Researcher: A tyrosine on one helix of ribonuclease VapC, from Trueperaceae bacterium, marks the site for this nanobody. The target sequence, possibly a single domain, is: MNAVVDTNVLIDYLQGRDEAARELERYRVVEVSAVSAAELWAGATTEKRENVVESLLATCVVVPVDDVVAREAGWLRRTRRVRLPDAIVWATARVRGYLLVTRDEGFPADAPEVRHPYRLEP

The starting nanobody is: QVQLVESGGGLVQPRGSLRLSCAASGFTFSTYSMSWYRQAPGKEREMVSTINAYNGRTNYSDSVKGRFTISRDNAKNTVYLHMNSLKPEDTAVYYCNARLLHGQPWGQGTQVTVSS

The two are predicted to dock like this:
């Protein structure tokens, strides 16, 4: 099975959280919004970390924000009152027909495609 | 042509120590988090330890925490598992693996046997 994975789970993986590594290993293909990829690159402040981000993204499919995704994101933002970056990531999952995997609890409760894979302990 | 070659196992007395090595080739070792797994006869393979490529963070299963130490040497493309205070329940074949590296085969593993 495939999934669209949100930035927070990808960051958890990069930060060495085993919960995130196990979650990513569930999927045959991990898809990542271009918005999420941009966020990972922004956080990679050394050449070593850039190389790790590059290797992670090479194992994923990076999905562009094309007209189809953008139209769906606009509709979700308007009708479900989510912030634009969240709307884009969510729209990507809906257009691809996959789960959205995220720790973010701010998605509407009636969104069956949203999966919360784990909670980080304090 | 990904290869992972485990070594350093053997027969050891309880409370003894061993160092396992895993030599990796066929991929950019330094950018992948590396894990050790073990499998006892008739049981599922289980995670033992992980060392993260991004920040060097280590994780351990509860059964080995405080006794085992994972480390890596990127110049030698090698990950290590330093095993102290060994117990009979640590008896297993130990394997290494790169996290998220698709298509990698499991190696032959290295047998660790702790006498009772």
């Amino acid at each position: 099975m495939n999934a669209v994975v949100d930035t927070n789970v990808l960051i958890d993986y990069l930060q060495g959280r085993d919960e995130a590594a196990r979650e990513l290993e569930r999927y045959r293909v991990v898809e990542v919004s271009a918005v999420s990829a941009a966020e990972l690159w922004a956080g990679a402040t050394t050449e070593k970390r850039e190389n790790v981000v590059e290797s992670l993204l090479a194992t994923c499919v990076v999905v562009p924000v094309d007209d189809v995704v953008a139209r769906e994101a606009g509709w979700l933002r308007r009708t479900r009152r989510v912030r634009l970056p969240d709307a884009i990531v969510w729209a990507t999952a809906r257009v691809r027909g996959y789960l959205l995997v995220t720790r973010d609890e701010g998605f509407p409760a009636d969104a069956p495609e949203v999966r919360h894979p784990y909670r980080l302990e304090p | 042509q990904v290869q992972l070659v485990e070594s350093g196992g053997g027969l050891v007395q309880p409370r003894g120590s061993l160092r396992l090595s895993c030599a990796a080739s066929g991929f950019t070792f330094s950018t992948y988090s590396m894990s050790w797994y073990r499998q006892a006869p008739g049981k599922e393979r289980e995670m033992v330890s992980t060392i993260n490529a991004y920040n060097g963070r280590t994780n351990y299963s509860d059964s080995v925490k405080g006794r085992f130490t994972i480390s890596r040497d990127n110049a030698k493309n090698t990950v290590y598992l330093h095993m102290n205070s060994l117990k009979p329940e640590d008896t297993a074949v130990y394997y290494c693996n790169a996290r998220l590296l698709h298509g990698q085969p499991w190696g032959q593993g290295t047998q660790v046997t702790v006498s009772s």

Modeller: That is the target's Tyr13, counting sequentially along each chain rather than by an antibody scheme. The nanobody's CDR1 meets the target helix bearing Val52 and Ser55, CDR2 lies around target Leu14 to Gly16, and CDR3 reaches target Tyr13, Leu24 and Glu25. All structures and changes in binding here are predictions, not measurements. Each variant edits the nanobody and is compared with the incumbent, the best design so far.

Researcher: How would you describe the impact of aspartate in place of Gly56 and asparagine in place of Arg57?

Modeller: Positive, the predictions say. In CDR2, Gly56 has no steady partner, whereas aspartate forms a salt bridge with target Lys48. Arg57 lies against target Gly16 and Arg17, putting like charges together, and asparagine withdraws from both. Either edit could help by better suiting this positive patch. Nearby, the nanobody's Asn52 shifts its hydrogen bond from the backbone of target Tyr13 to that of Leu14. This variant becomes the incumbent.

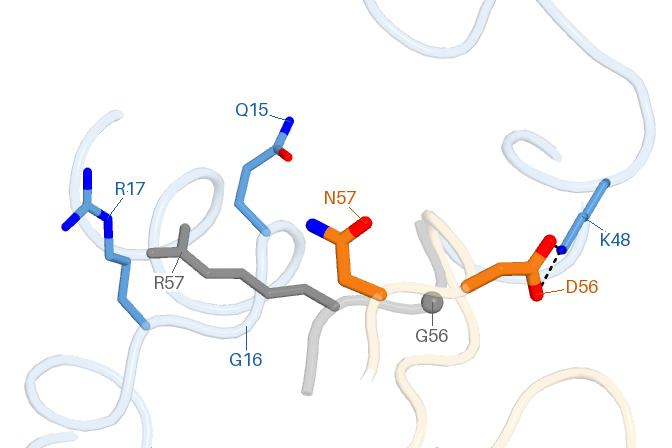
Asp56 and Asn57 near target Gln15, Arg17 and Lys48, with old side chains gray, new ones orange and target residues blue. The close-ups each come from a single predicted structure, whose polar contacts are dashed; the text goes by what most predictions agree on, which may be fewer bonds.

Researcher: Is binding worse or better with threonine in place of Asn55 and lysine in place of Arg99?

Modeller: Neither; it is predicted to be about unchanged. Threonine trades Asn55's hydrogen bonds to target Gln15 for simple packing. In CDR3, lysine preserves Arg99's positive charge and salt bridge to target Glu25. The incumbent stays.

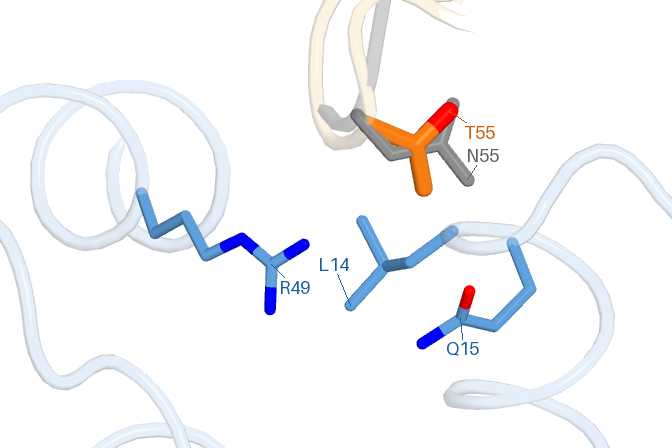
Threonine in place of Asn55, near target Leu14, Gln15 and Arg49.

Researcher: How's binding affected by arginine in place of Tyr54 and leucine in place of Asn55?

Modeller: Very negatively, in the prediction, so neither is kept. Tyr54 nestles against target Leu14, Gln15, Arg49 and Val52, and its backbone hydrogen-bonds to Arg49. The variant has no reliable placement, so I can only infer that arginine is repelled by Arg49. Leucine's side chain also cannot hydrogen-bond to Gln15.

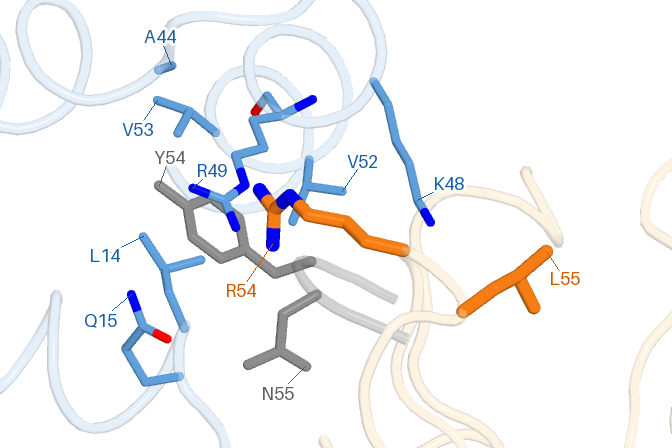
Arg54 and Leu55 laid onto the incumbent's pose, near target Leu14, Gln15, Arg49 and Val52.

Researcher: What is the impact of arginine in place of Asn52 and isoleucine in place of Ala53?

Modeller: Strongly negative, most likely, and both are dropped. Asn52 hydrogen-bonds to the target's Leu14 backbone, while Ala53 grazes target Lys48 and Val52. No dependable complex emerges; perhaps the larger side chains crowd this part of CDR2.

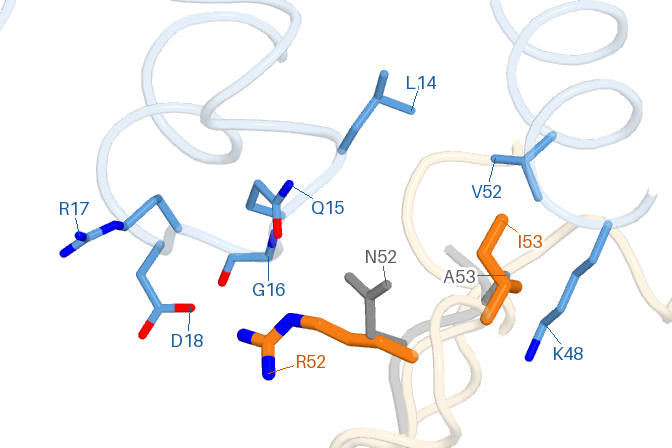
Arg52 and Ile53 laid onto the incumbent's pose, near target Leu14, Lys48 and Val52.

Researcher: Is binding worse or better with tryptophan in place of Tyr54 and phenylalanine in place of Leu101?

Modeller: Much worse, as modelled, so the incumbent stands. Tryptophan reaches further, to target Ala44 and Val53, but loses the backbone hydrogen bond to Arg49. In CDR3, phenylalanine keeps Leu101's hydrophobic partners, target Tyr13, Leu24, Val30 and Leu56, but loses its backbone hydrogen bond to Tyr13. The neighboring Leu100 also leaves target Ser55, Leu56 and Thr59. The bulkier rings may unseat the loops, which a new salt bridge from Arg99 to target Asp18 does not offset.

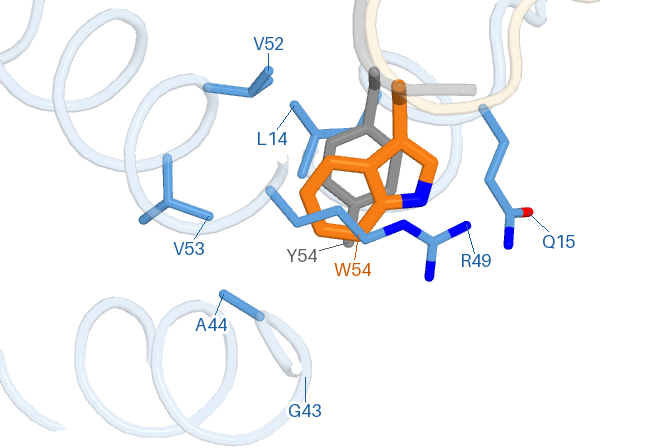
Tryptophan in place of Tyr54, near target Leu14, Ala44, Arg49 and Val53.

Researcher: How's binding affected by lysine in place of Tyr54 and methionine in place of Leu101?

Modeller: It is predicted to fall steeply, and neither edit survives. The complex is too uncertain to read new contacts. Lysine would bring positive charge toward target Arg49, and flexible methionine may fill the patch beside target Tyr13 less snugly than leucine.

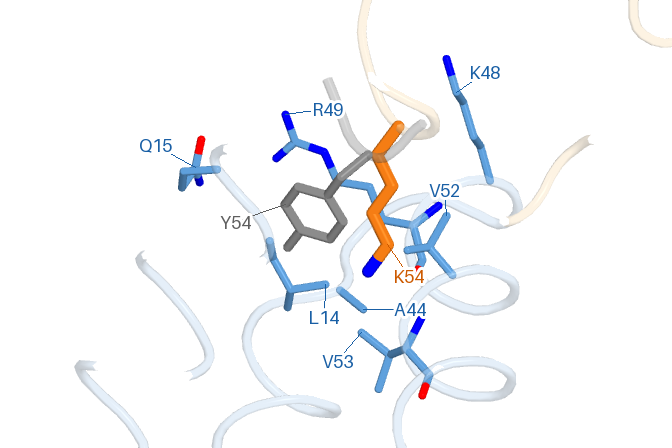
Lys54 laid onto the incumbent's pose, near target Leu14, Arg49 and Val52.

Researcher: How would you describe the impact of serine in place of Asn57 and isoleucine in place of Gly103?

Modeller: Positive, most likely. Asn57 has no steady contact, and serine only brushes target Gln15. In CDR3, Gly103 skims target Glu25, while isoleucine lightly meets Thr59. The nanobody's Asn55 even loses a hydrogen bond to Gln15, so the contacts don't explain the gain. Both edits enter the incumbent.

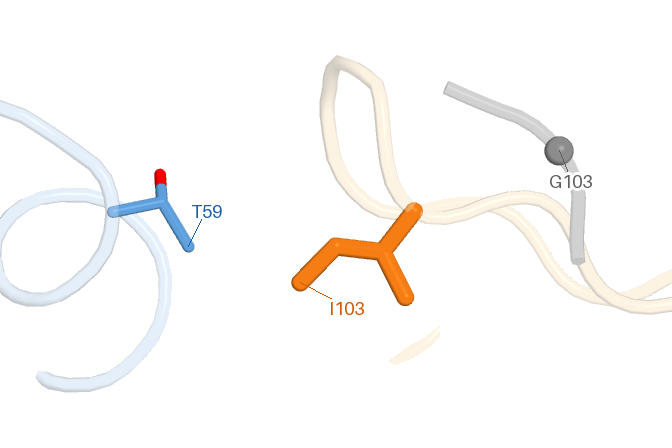
Isoleucine in place of Gly103 near target Thr59, with the old binder laid onto the new pose.

Researcher: Is binding worse or better with glutamate in place of Tyr54 and tryptophan in place of His102?

Modeller: Far worse, by prediction, and both are set aside. His102, in CDR3, rests against target Glu25 and hydrogen-bonds to the backbone of Tyr27. The variant finds no convincing position. Tryptophan may be too large there, and glutamate cannot supply Tyr54's broad ring against target Leu14 and Val52.

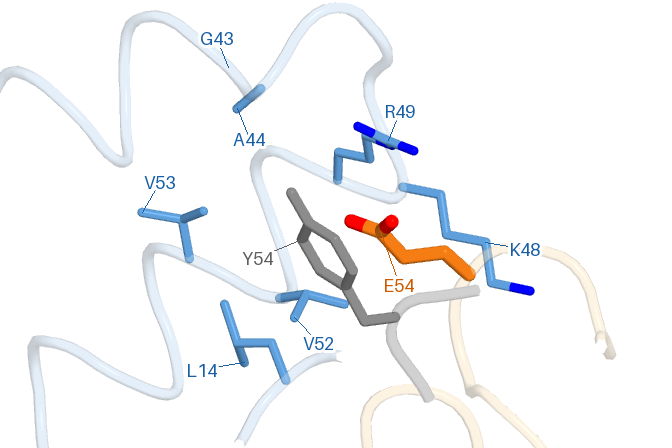
Glutamate in place of Tyr54, near target Leu14, Arg49 and Val52.

Researcher: How's binding affected by aspartate in place of Tyr54 and glutamate in place of His102?

Modeller: Very negatively, the model suggests, so the incumbent holds. Again the placement is unreliable. Aspartate complements the charge of target Arg49 but gives up the ring's packing, and glutamate at 102 would put like charge beside target Glu25.

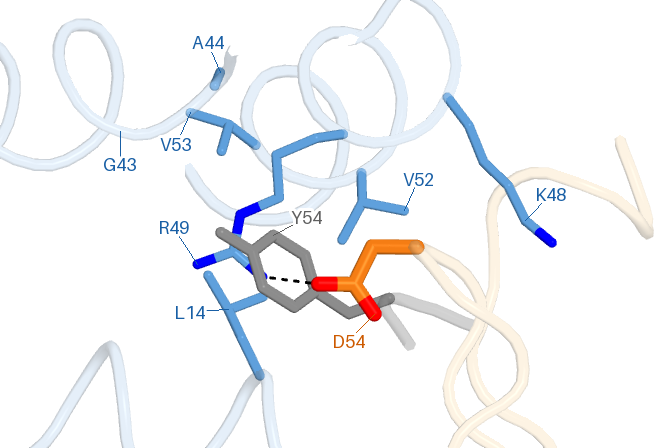
Aspartate in place of Tyr54, near target Leu14, Lys48, Arg49 and Val52.

Researcher: What is the impact of asparagine in place of Arg99 and methionine in place of Leu100?

Modeller: Strongly negative, most likely; neither is retained. The salt bridge to target Glu25 goes, as does Leu100's packing against target Ser55, Leu56 and Thr59. Both new residues merely graze target Tyr13. Leu101 loses its backbone hydrogen bond and His102 its contact with Glu25, suggesting that CDR3 loosens more widely.

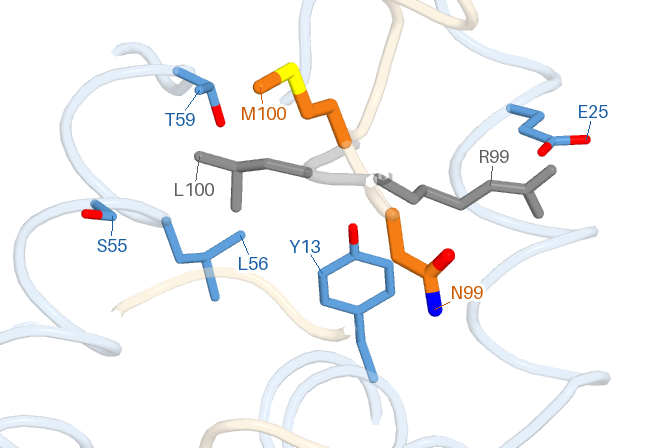
Asn99 and Met100, near target Tyr13, Glu25, Ser55, Leu56 and Thr59.

Researcher: Is binding worse or better with tryptophan in place of Ala53 and lysine in place of Gln104?

Modeller: Much worse, as computed, and both are discarded. No trustworthy arrangement appears. Tryptophan may not fit where alanine just reaches target Val52. In CDR3, Gln104 hydrogen-bonds to target Glu25; lysine could in principle pair with that acid, but the variant shows no benefit.

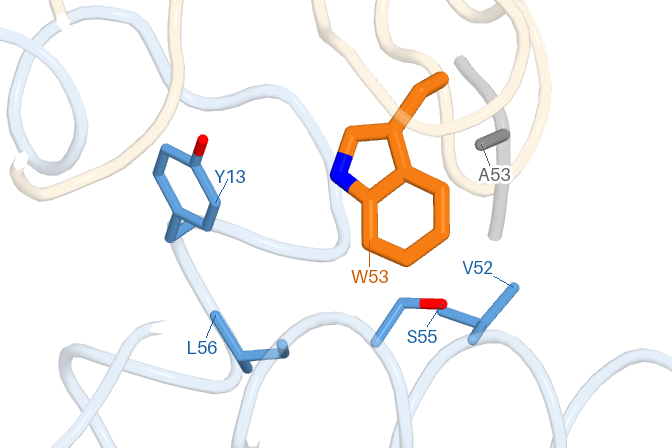
Tryptophan in place of Ala53, near target Tyr13, Val52, Ser55 and Leu56.

Researcher: How's binding affected by threonine in place of Asn55 and serine in place of Arg99?

Modeller: Positively, in the prediction. Asn55 by now only skims target Gln15 and Arg49, whereas threonine sits against Gln15. Serine gives up the salt bridge to target Glu25 and lightly touches Tyr13, so that bridge appears dispensable. Threonine also featured in the neutral variant with Lys99, but on a different incumbent, so neither edit can take sole credit. Both are carried forward.

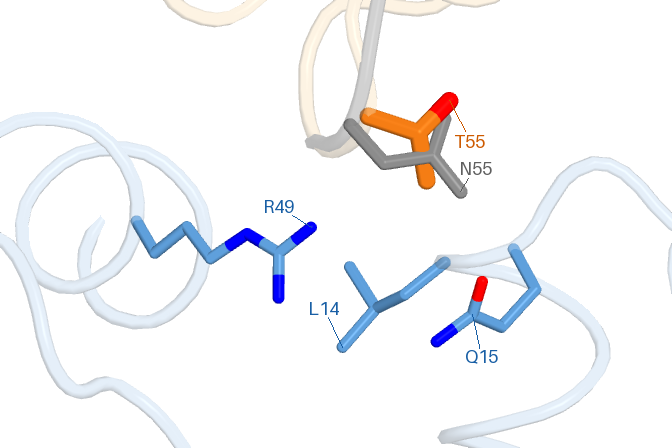
Threonine in place of Asn55, beside target Leu14, Gln15 and Arg49.

Researcher: How would you describe the impact of arginine in place of both Asn52 and Tyr54?

Modeller: Heavily negative, most likely, leaving the incumbent unchanged. The model cannot place this variant with confidence. The edits remove the side chains that hydrogen-bond to target Leu14 and cover Val52, and plausibly add repulsion from target Lys48 and Arg49.

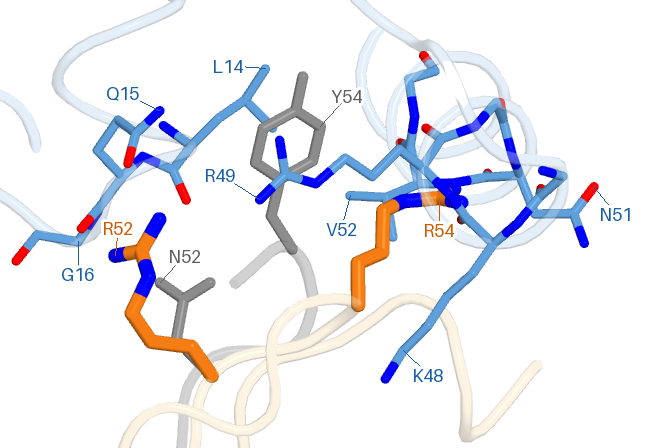
Arg52 and Arg54 laid onto the incumbent's pose, near target Leu14, Lys48, Arg49 and Val52.

Researcher: Is binding worse or better with glutamine in place of Tyr54 and tyrosine in place of Ser99?

Modeller: Far worse, as predicted, so neither stays. The binding geometry is uncertain. Glutamine is uncharged but still lacks the ring that covers target Leu14 and Val52, while tyrosine might crowd target Tyr13, which serine only brushes.

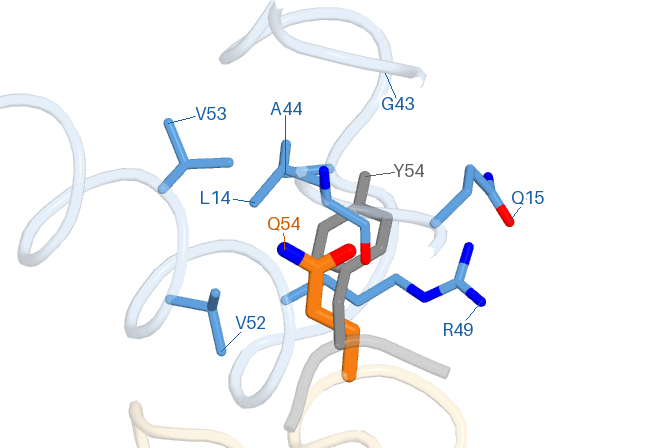
Gln54 laid onto the incumbent's pose, near target Leu14, Arg49 and Val52.

Researcher: How's binding affected by leucine in place of Asn52 and tyrosine in place of Ile103?

Modeller: It is expected to drop sharply, and both are rejected. Leucine lies against target Gln15 and Gly16 but cannot make asparagine's hydrogen bond to the Leu14 backbone. Tyrosine meets target Thr59 more fully than isoleucine does. The lost bond may outweigh the added packing, though either edit could be responsible.

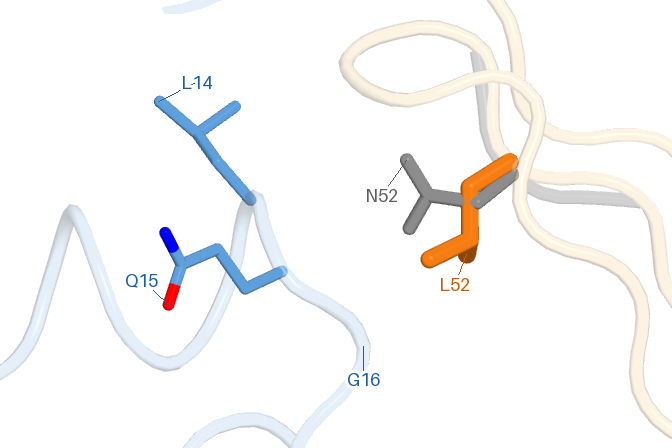
Leucine in place of Asn52, near target Leu14, Gln15 and Gly16.

Researcher: What is the impact of tyrosine in place of Leu101 and leucine in place of Ile103?

Modeller: Strongly negative, most likely, so the incumbent remains. Tyrosine gains a hydrogen bond to target Thr59, but loses Leu101's contact with target Leu56 and its backbone bond to Tyr13. Leucine at 103 has no steady partner. The nanobody's Thr31 and Leu100 lose packing with target Ser55, and His102 with Glu25, so the larger ring may displace its neighbors.

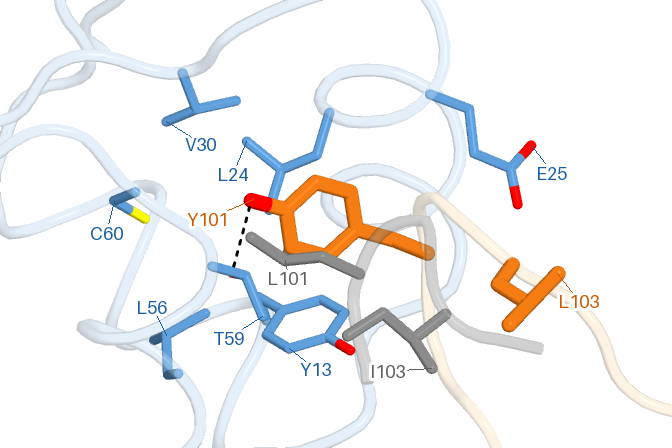
Tyr101 and Leu103, near target Tyr13, Leu24, Val30, Leu56 and Thr59.

Researcher: Which design comes out best, and what does this target want?

Modeller: The one with Thr55, Asp56, Ser57, Ser99 and Ile103. It has a confidently modelled interface and is predicted to bind far better than the start: QVQLVESGGGLVQPRGSLRLSCAASGFTFSTYSMSWYRQAPGKEREMVSTINAYTDSTNYSDSVKGRFTISRDNAKNTVYLHMNSLKPEDTAVYYCNASLLHIQPWGQGTQVTVSS

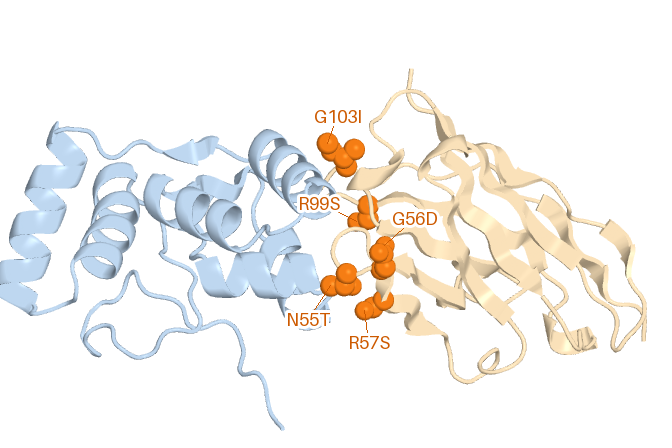
The final complex, with the target pale blue, the binder pale orange and side chains that differ from the start as orange spheres.

Modeller: The edits all come in pairs, so individual preferences are inferences. In CDR2, the predictions favor asparagine at 52 for the target's Leu14 backbone, a small residue at 53, and tyrosine at 54 against target Leu14, Arg49 and Val52. Beside these, they favor threonine at 55 against target Gln15, an acid at 56 facing Lys48, and a small neutral residue at 57. In CDR1, Thr31 hydrogen-bonds to target Ser55 in the final model.

In CDR3, they favor leucine at 100 against target Ser55, Leu56 and Thr59, leucine at 101 among target Tyr13, Leu24, Val30 and Leu56, and histidine at 102 for the target's Tyr27 backbone. Serine at 99 and isoleucine at 103 fit with only light contact. The predictions argue against replacing Tyr54, adding positive charge to CDR2, enlarging positions 52, 53 or 101, and trading backbone hydrogen bonds for extra bulk.